# Side-chain changes in a nanobody designed against a Bacillus nucleoside 2-deoxyribosyltransferase

The surface covered by the binder was a patch of helices and loops, mixing acidic, polar and hydrophobic side chains, on nucleoside 2-deoxyribosyltransferase from the Bacillus cereus group. All structures and binding effects described here were computed, and would need to be confirmed by experiment.

Target sequence: MAYENTGAKKIYLASPFFCEEEIERVAFMEKVLREQGFDVFSPREHQFDQYELFSKEWREVVYLNDMKHLMEADMVVAIYDGEGEGSDQGTIFEVGAGIVAGKFVIVFTEKHDGINLMLTDSCHAFLKGRQEALDYDWKNLPTNYWHGGVR

Starting nanobody (VHH) sequence: QVQLQESGGGLVQAGGSLKLSCTASGLTSIIARMGWFRQIARKKREFVASINVGSGSTNYLDSVKGRFIISRDDAKNTLYLQMNSLKPEDTAVYYCAASWYGSGGYNESYYKYWGQGTQVTVSS

Residues were numbered sequentially along each chain, without an antibody numbering scheme. On the target, the patch comprised helical residues Glu20, Ile23, Glu24, Ala27, Arg44, Glu45 and Trp58, and loop residues Phe17 to Cys19, His46 to Gln50, and Leu53.

Each variant carried one change to the working design, meaning the best design up to that point, and was compared with it. The starting nanobody, which could not be placed on the target with confidence, was the first working design.

## N107D

Asn107 in the binder's CDR3 loop, which had no assignable contacts, was changed to aspartate. Against the working design, the N107D variant was predicted to lose on affinity, and it was discarded. Its placement remained uncertain. Added negative charge may have been unwelcome near an acid-rich surface, but no contacts were available to support this.

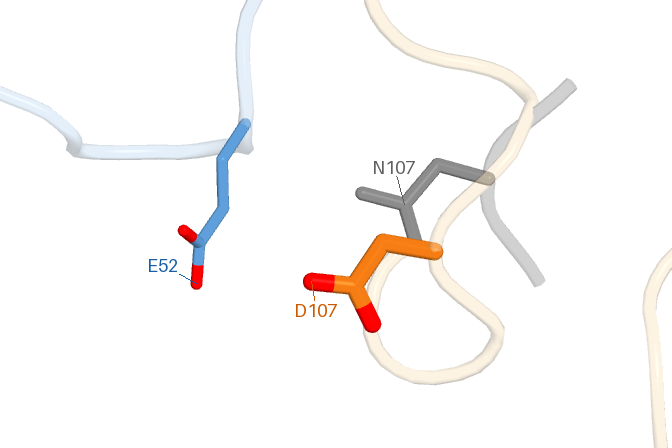
N107D is shown near target Glu52, with the old side chain in gray, the new one in orange and target residues in blue, as in all close-ups. Throughout, dashed lines are the polar contacts of just the one model drawn; some don't hold up in repeat predictions, and the text doesn't count them.

## I30D

Binder Ile30, in CDR1 and also without known partners, became aspartate. When I30D was introduced into the working design, predicted binding declined, so isoleucine stayed. No reliable binding mode emerged. Repulsion from target Glu20 and Glu24 was one possible cause.

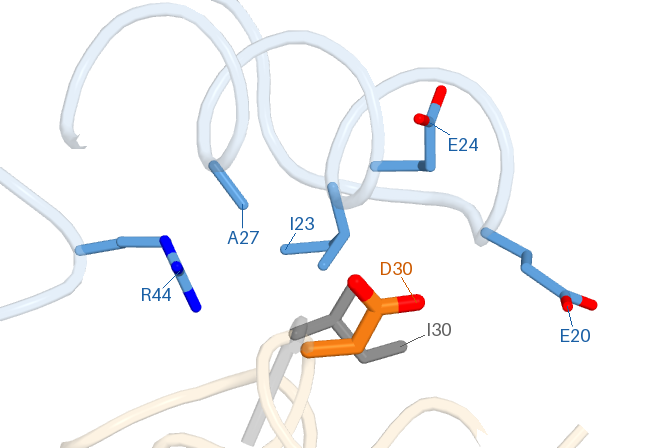
I30D is shown with target Glu20, Ile23, Glu24, Ala27 and Arg44.

## G102K

Lysine replaced Gly102 in the binder's CDR3, whose contacts were undefined. The change made the nanobody a worse binder in the prediction and was dropped. The complex was still unresolved, but positive charge at this position evidently brought no net benefit, despite the target's many acidic residues.

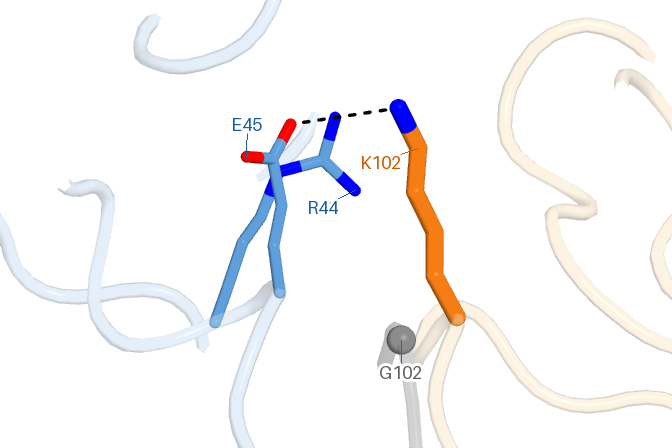
G102K is shown with target Arg44 and Glu45.

## Y101E

Binder Tyr101, a CDR3 residue with no established contacts, was changed to glutamate. Y101E counted as a loss for predicted binding and was not kept. The variant could not be docked convincingly either, so a need for the aromatic ring could only be suspected.

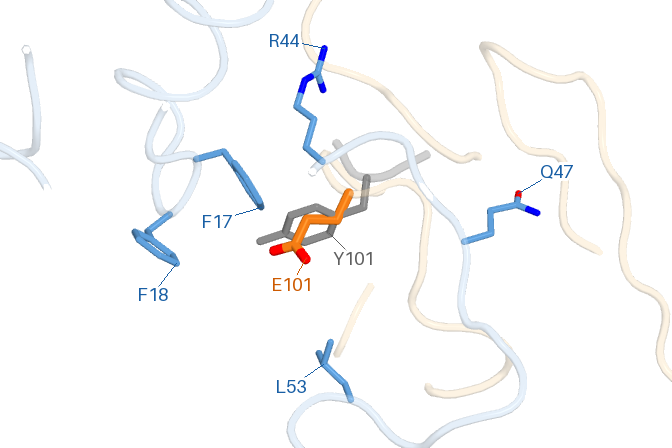
Y101E is shown with target Phe17, Phe18, Arg44, Gln47 and Leu53.

## G102A

Binder Gly102, still without defined partners, was changed to alanine. The G102A variant fell behind the working design on predicted affinity, and glycine was retained. Its position on the target was again unclear. That both a methyl group and a long lysine were unfavorable suggested a need for glycine's small size or backbone freedom.

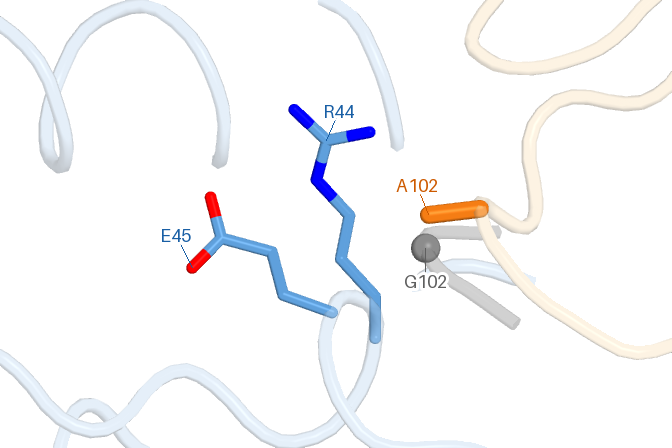
G102A is shown with target Arg44 and Glu45.

## S103Q

Glutamine replaced Ser103 in the binder's CDR3, for which no contacts could be specified. With S103Q introduced, predicted binding held about steady, and the working design was left as it was. The longer polar side chain appeared tolerable, although this comparison of two uncertain complexes said little about fit.

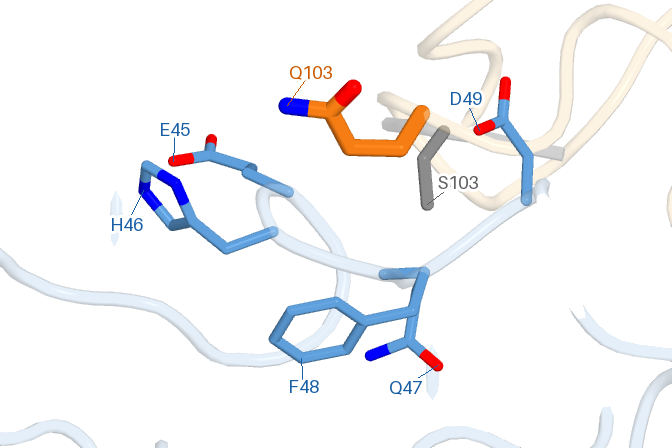
S103Q is shown with target Glu45, His46, Gln47, Phe48 and Asp49.

## Y110W

Binder Tyr110, further along CDR3 and likewise without assigned contacts, became tryptophan. The change made the nanobody a far better binder in the prediction, and this variant became the working design.

The nanobody could now be placed with confidence. Trp110 lay against target Gln47, Asp49, Leu53 and Trp58 and formed a hydrogen bond to the backbone of target Tyr51. The indole, which offers a broader face than tyrosine along with an NH donor, probably anchored CDR3 against this partly hydrophobic stretch.

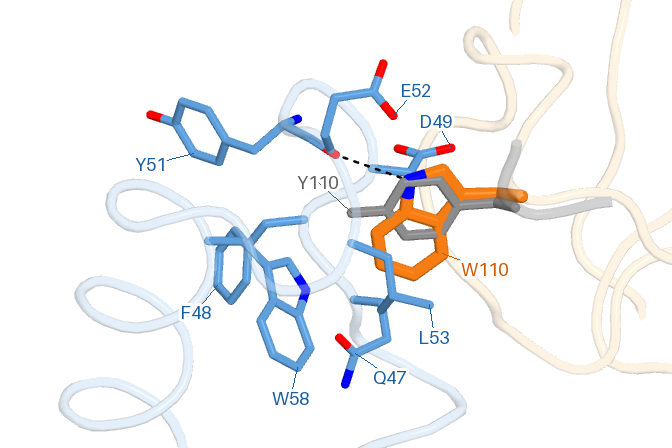
Y110W is shown with target Gln47, Phe48, Asp49, Tyr51, Leu53 and Trp58.

## G102T

In the new working design, binder Gly102 made backbone-to-backbone hydrogen bonds with target Arg44 and Gln47. It was changed to threonine. G102T amounted to a large loss for predicted binding and was rejected. The complex no longer had a well-defined arrangement. A branched side chain plausibly prevented the close approach that the main-chain bonds required.

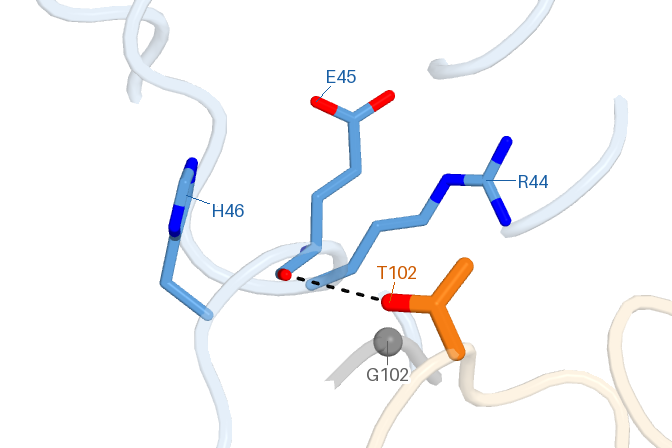
G102T is shown with target Arg44, Glu45 and His46.

## W110N

Asparagine replaced binder Trp110, which had contacted target Gln47, Asp49, Leu53 and Trp58 and bonded to the Tyr51 backbone. Against the working design, the W110N variant lost on predicted affinity, so tryptophan stayed. Confidence in the placement was lost too. An amide can still donate a hydrogen bond, but it presumably could not replace the indole's reach and packing surface.

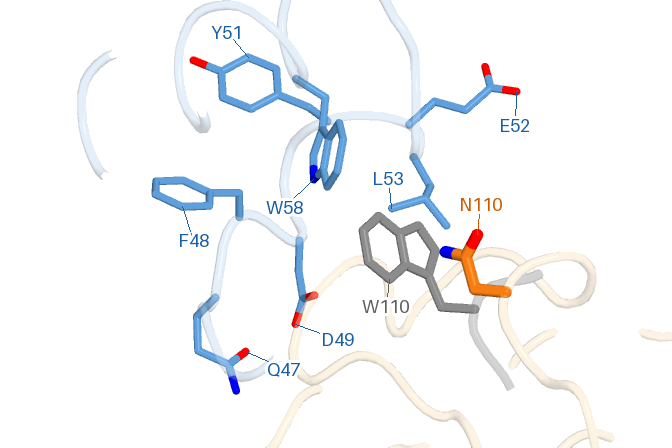
W110N is shown with target Gln47, Asp49, Tyr51, Leu53 and Trp58.

## G102S

Binder Gly102, paired through its main chain with target Arg44 and Gln47, was changed to serine. When G102S was introduced, predicted binding declined sharply, and the change was discarded. No dependable complex was obtained. Serine is small and unbranched, so the difficulty seemed to lie in having any side chain here.

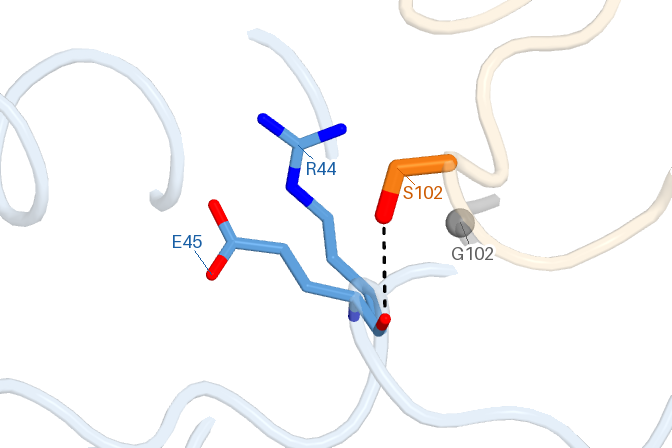
G102S is shown with target Arg44 and Glu45.

## W110S

Serine replaced binder Trp110, whose ring had rested on target Gln47, Asp49, Leu53 and Trp58. The change left the nanobody a far worse binder in the prediction and was not adopted. Its contacts could no longer be assigned. Together with the tyrosine and asparagine results, this suggested that the site needed a large ring surface, which a polar group could not supply.

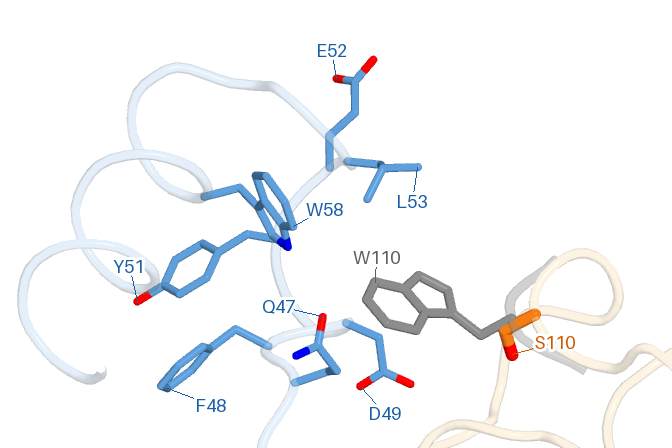
W110S is shown with target Gln47, Asp49, Tyr51, Leu53 and Trp58.

## W100D

Binder Trp100, in CDR3, packed against target Cys19, Glu20 and Ile23, while its backbone formed a hydrogen bond to target Arg44. It was changed to aspartate. W100D represented a large loss for predicted binding and was dropped. The binding mode became uncertain. The change removed a broad nonpolar surface and probably brought a carboxylate close to Glu20, and the two effects could not be separated.

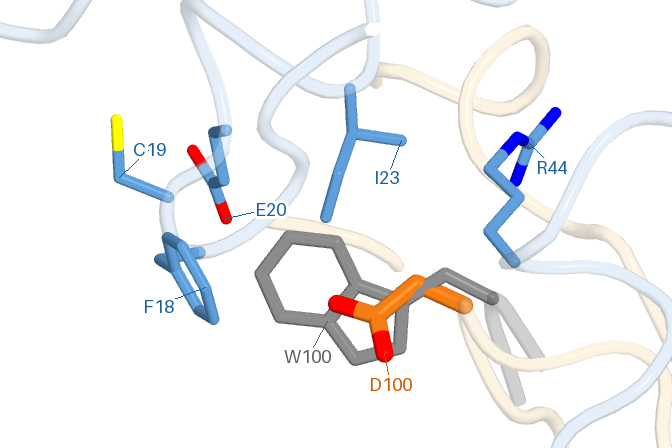
W100D is shown with target Phe18, Cys19, Glu20, Ile23 and Arg44.

## Y101D

Aspartate replaced binder Tyr101, which had lain against target Phe17, Arg44 and Gln47 and formed a hydrogen bond to the Phe17 backbone. The Y101D variant fell far behind the working design on predicted affinity, and tyrosine was kept. The nanobody again lacked a credible placement. Both acidic replacements had now fared poorly, even with Arg44 nearby, which suggested that the ring and its hydroxyl mattered more than a potential salt bridge.

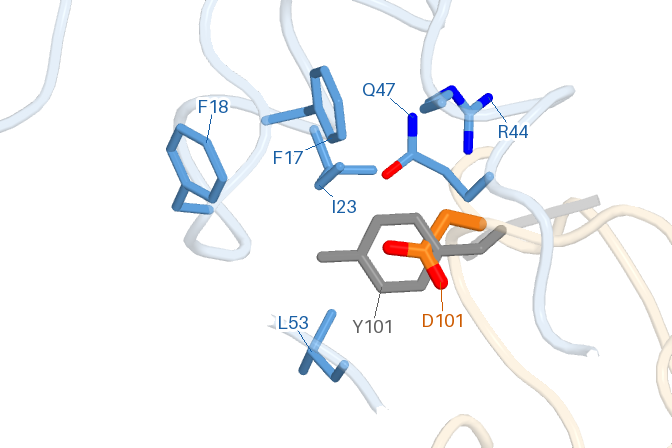
Y101D is shown with target Phe17, Phe18, Arg44 and Gln47.

## I30T

Binder Ile30 packed against target Ile23 and Glu24, and its backbone formed a hydrogen bond to target Arg44. It was changed to threonine. When I30T was introduced, predicted binding improved, and the change joined Y110W in the working design.

Thr30 kept the same contacts, while binder Leu27 lost its contact with target Glu24, so the contacts did not explain the gain. Threonine retains isoleucine's branching but is smaller and more polar. It may have suited the edge of an acidic helix without bringing the charge of the aspartate tried earlier.

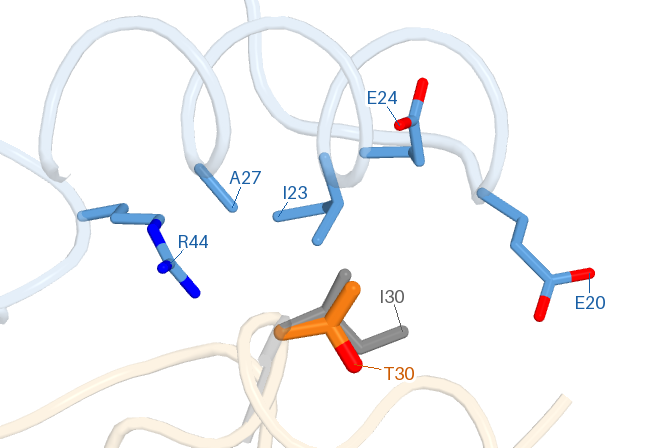
I30T is shown with target Glu20, Ile23, Glu24, Ala27 and Arg44.

## S103V

Valine replaced binder Ser103, which had touched target His46 and Gln47 and formed a hydrogen bond to the Gln47 backbone. The change made the nanobody a far worse binder in the prediction and was rejected.

Val103 retained only the packing against Gln47. Losing the hydroxyl, or adding a branched side chain beside Gly102, may have disturbed the loop. Either reading was consistent with the earlier tolerance of glutamine, which is polar and unbranched near the backbone, although that comparison involved a different working design.

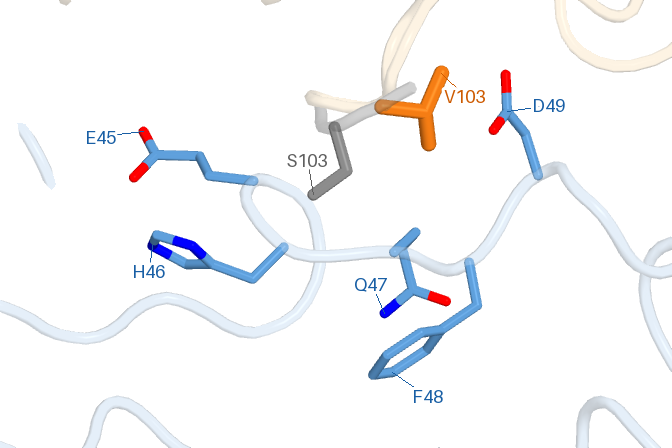
S103V is shown with target Glu45, His46, Gln47, Phe48 and Asp49.

## G104N

Binder Gly104, in CDR3, only grazed target Asp49. It was changed to asparagine. G104N counted as a win for predicted binding and was carried into the working design.

Asn104 formed a hydrogen bond to Asp49 through its backbone. Elsewhere, binder Ser103 lost its bond to the target Gln47 backbone, and binder Trp110 lost contact with target Trp58. Because the new bond did not involve the side chain, asparagine may have acted by favoring a loop shape that faced Asp49.

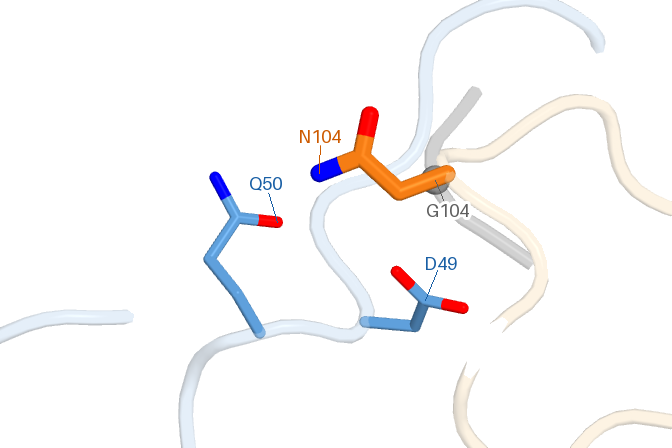
G104N is shown with target Asp49 and Gln50.

## G102H

Histidine replaced binder Gly102, whose main chain was still bonded to those of target Arg44 and Gln47. Against the working design, the G102H variant lost heavily on predicted affinity and was discarded. No trustworthy arrangement remained. As with the other replacements here, the side chain probably crowded the backbone pairing or restricted the loop's conformation.

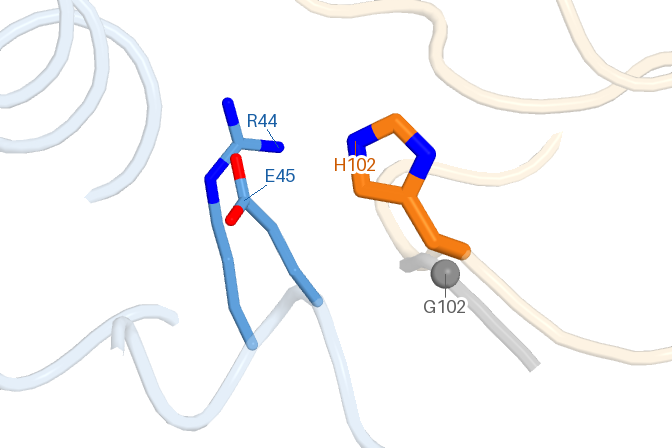
G102H is shown with target Arg44 and Glu45.

## The resulting design

The best design combined Y110W, I30T and G104N. It was predicted to bind far better than the starting nanobody, and its interface was modelled with moderate confidence.

Final sequence: QVQLQESGGGLVQAGGSLKLSCTASGLTSTIARMGWFRQIARKKREFVASINVGSGSTNYLDSVKGRFIISRDDAKNTLYLQMNSLKPEDTAVYYCAASWYGSNGYNESWYKYWGQGTQVTVSS

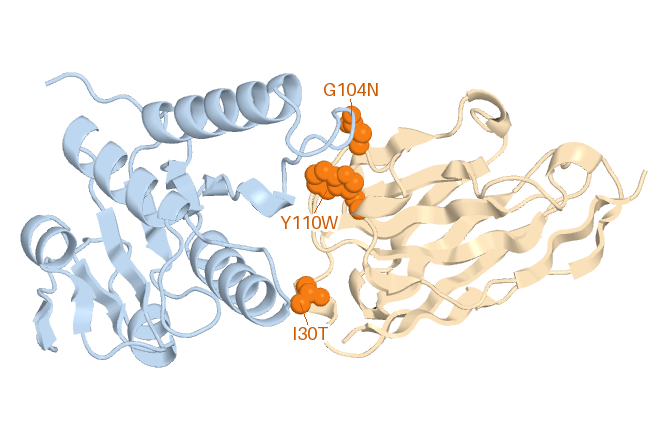
The whole final complex is shown with the target in pale blue, the binder in pale orange and the side chains that differ from the start as orange spheres.

## What the predictions favored on this target

CDR3 carried most of the modelled interface, and the predictions favored three aromatic residues within it. Binder Trp100 covered target Cys19, Glu20 and Ile23, and binder Tyr101 lay against target Phe17, Arg44 and Gln47. Binder Trp110, the source of the largest predicted gain, ended up against target Gln47, Phe48, Asp49 and Leu53.

Main-chain hydrogen bonds also shaped the preferences. Binder position 102, paired with target Arg44 and Gln47, favored glycine over every replacement tried. Target Asp49 was bonded to the side chain of binder Ser103 and to the backbones of binder Asn104, Gly105 and Tyr106. A polar residue appeared to suit position 103, and asparagine was preferred to glycine at 104.

Beside target Ile23 and Glu24, the small, neutral threonine was favored at binder position 30. Binder Gln1, Leu27 and Tyr113 contacted target Glu20, but their importance was not tested.

The predictions argued against any side chain at binder position 102, valine at 103, small polar residues at 110, and acidic residues at 30, 100, 101 and 107. Overall, they favored aromatic packing and neutral hydrogen-bonding groups, presented on a loop able to lie close to the target's backbone.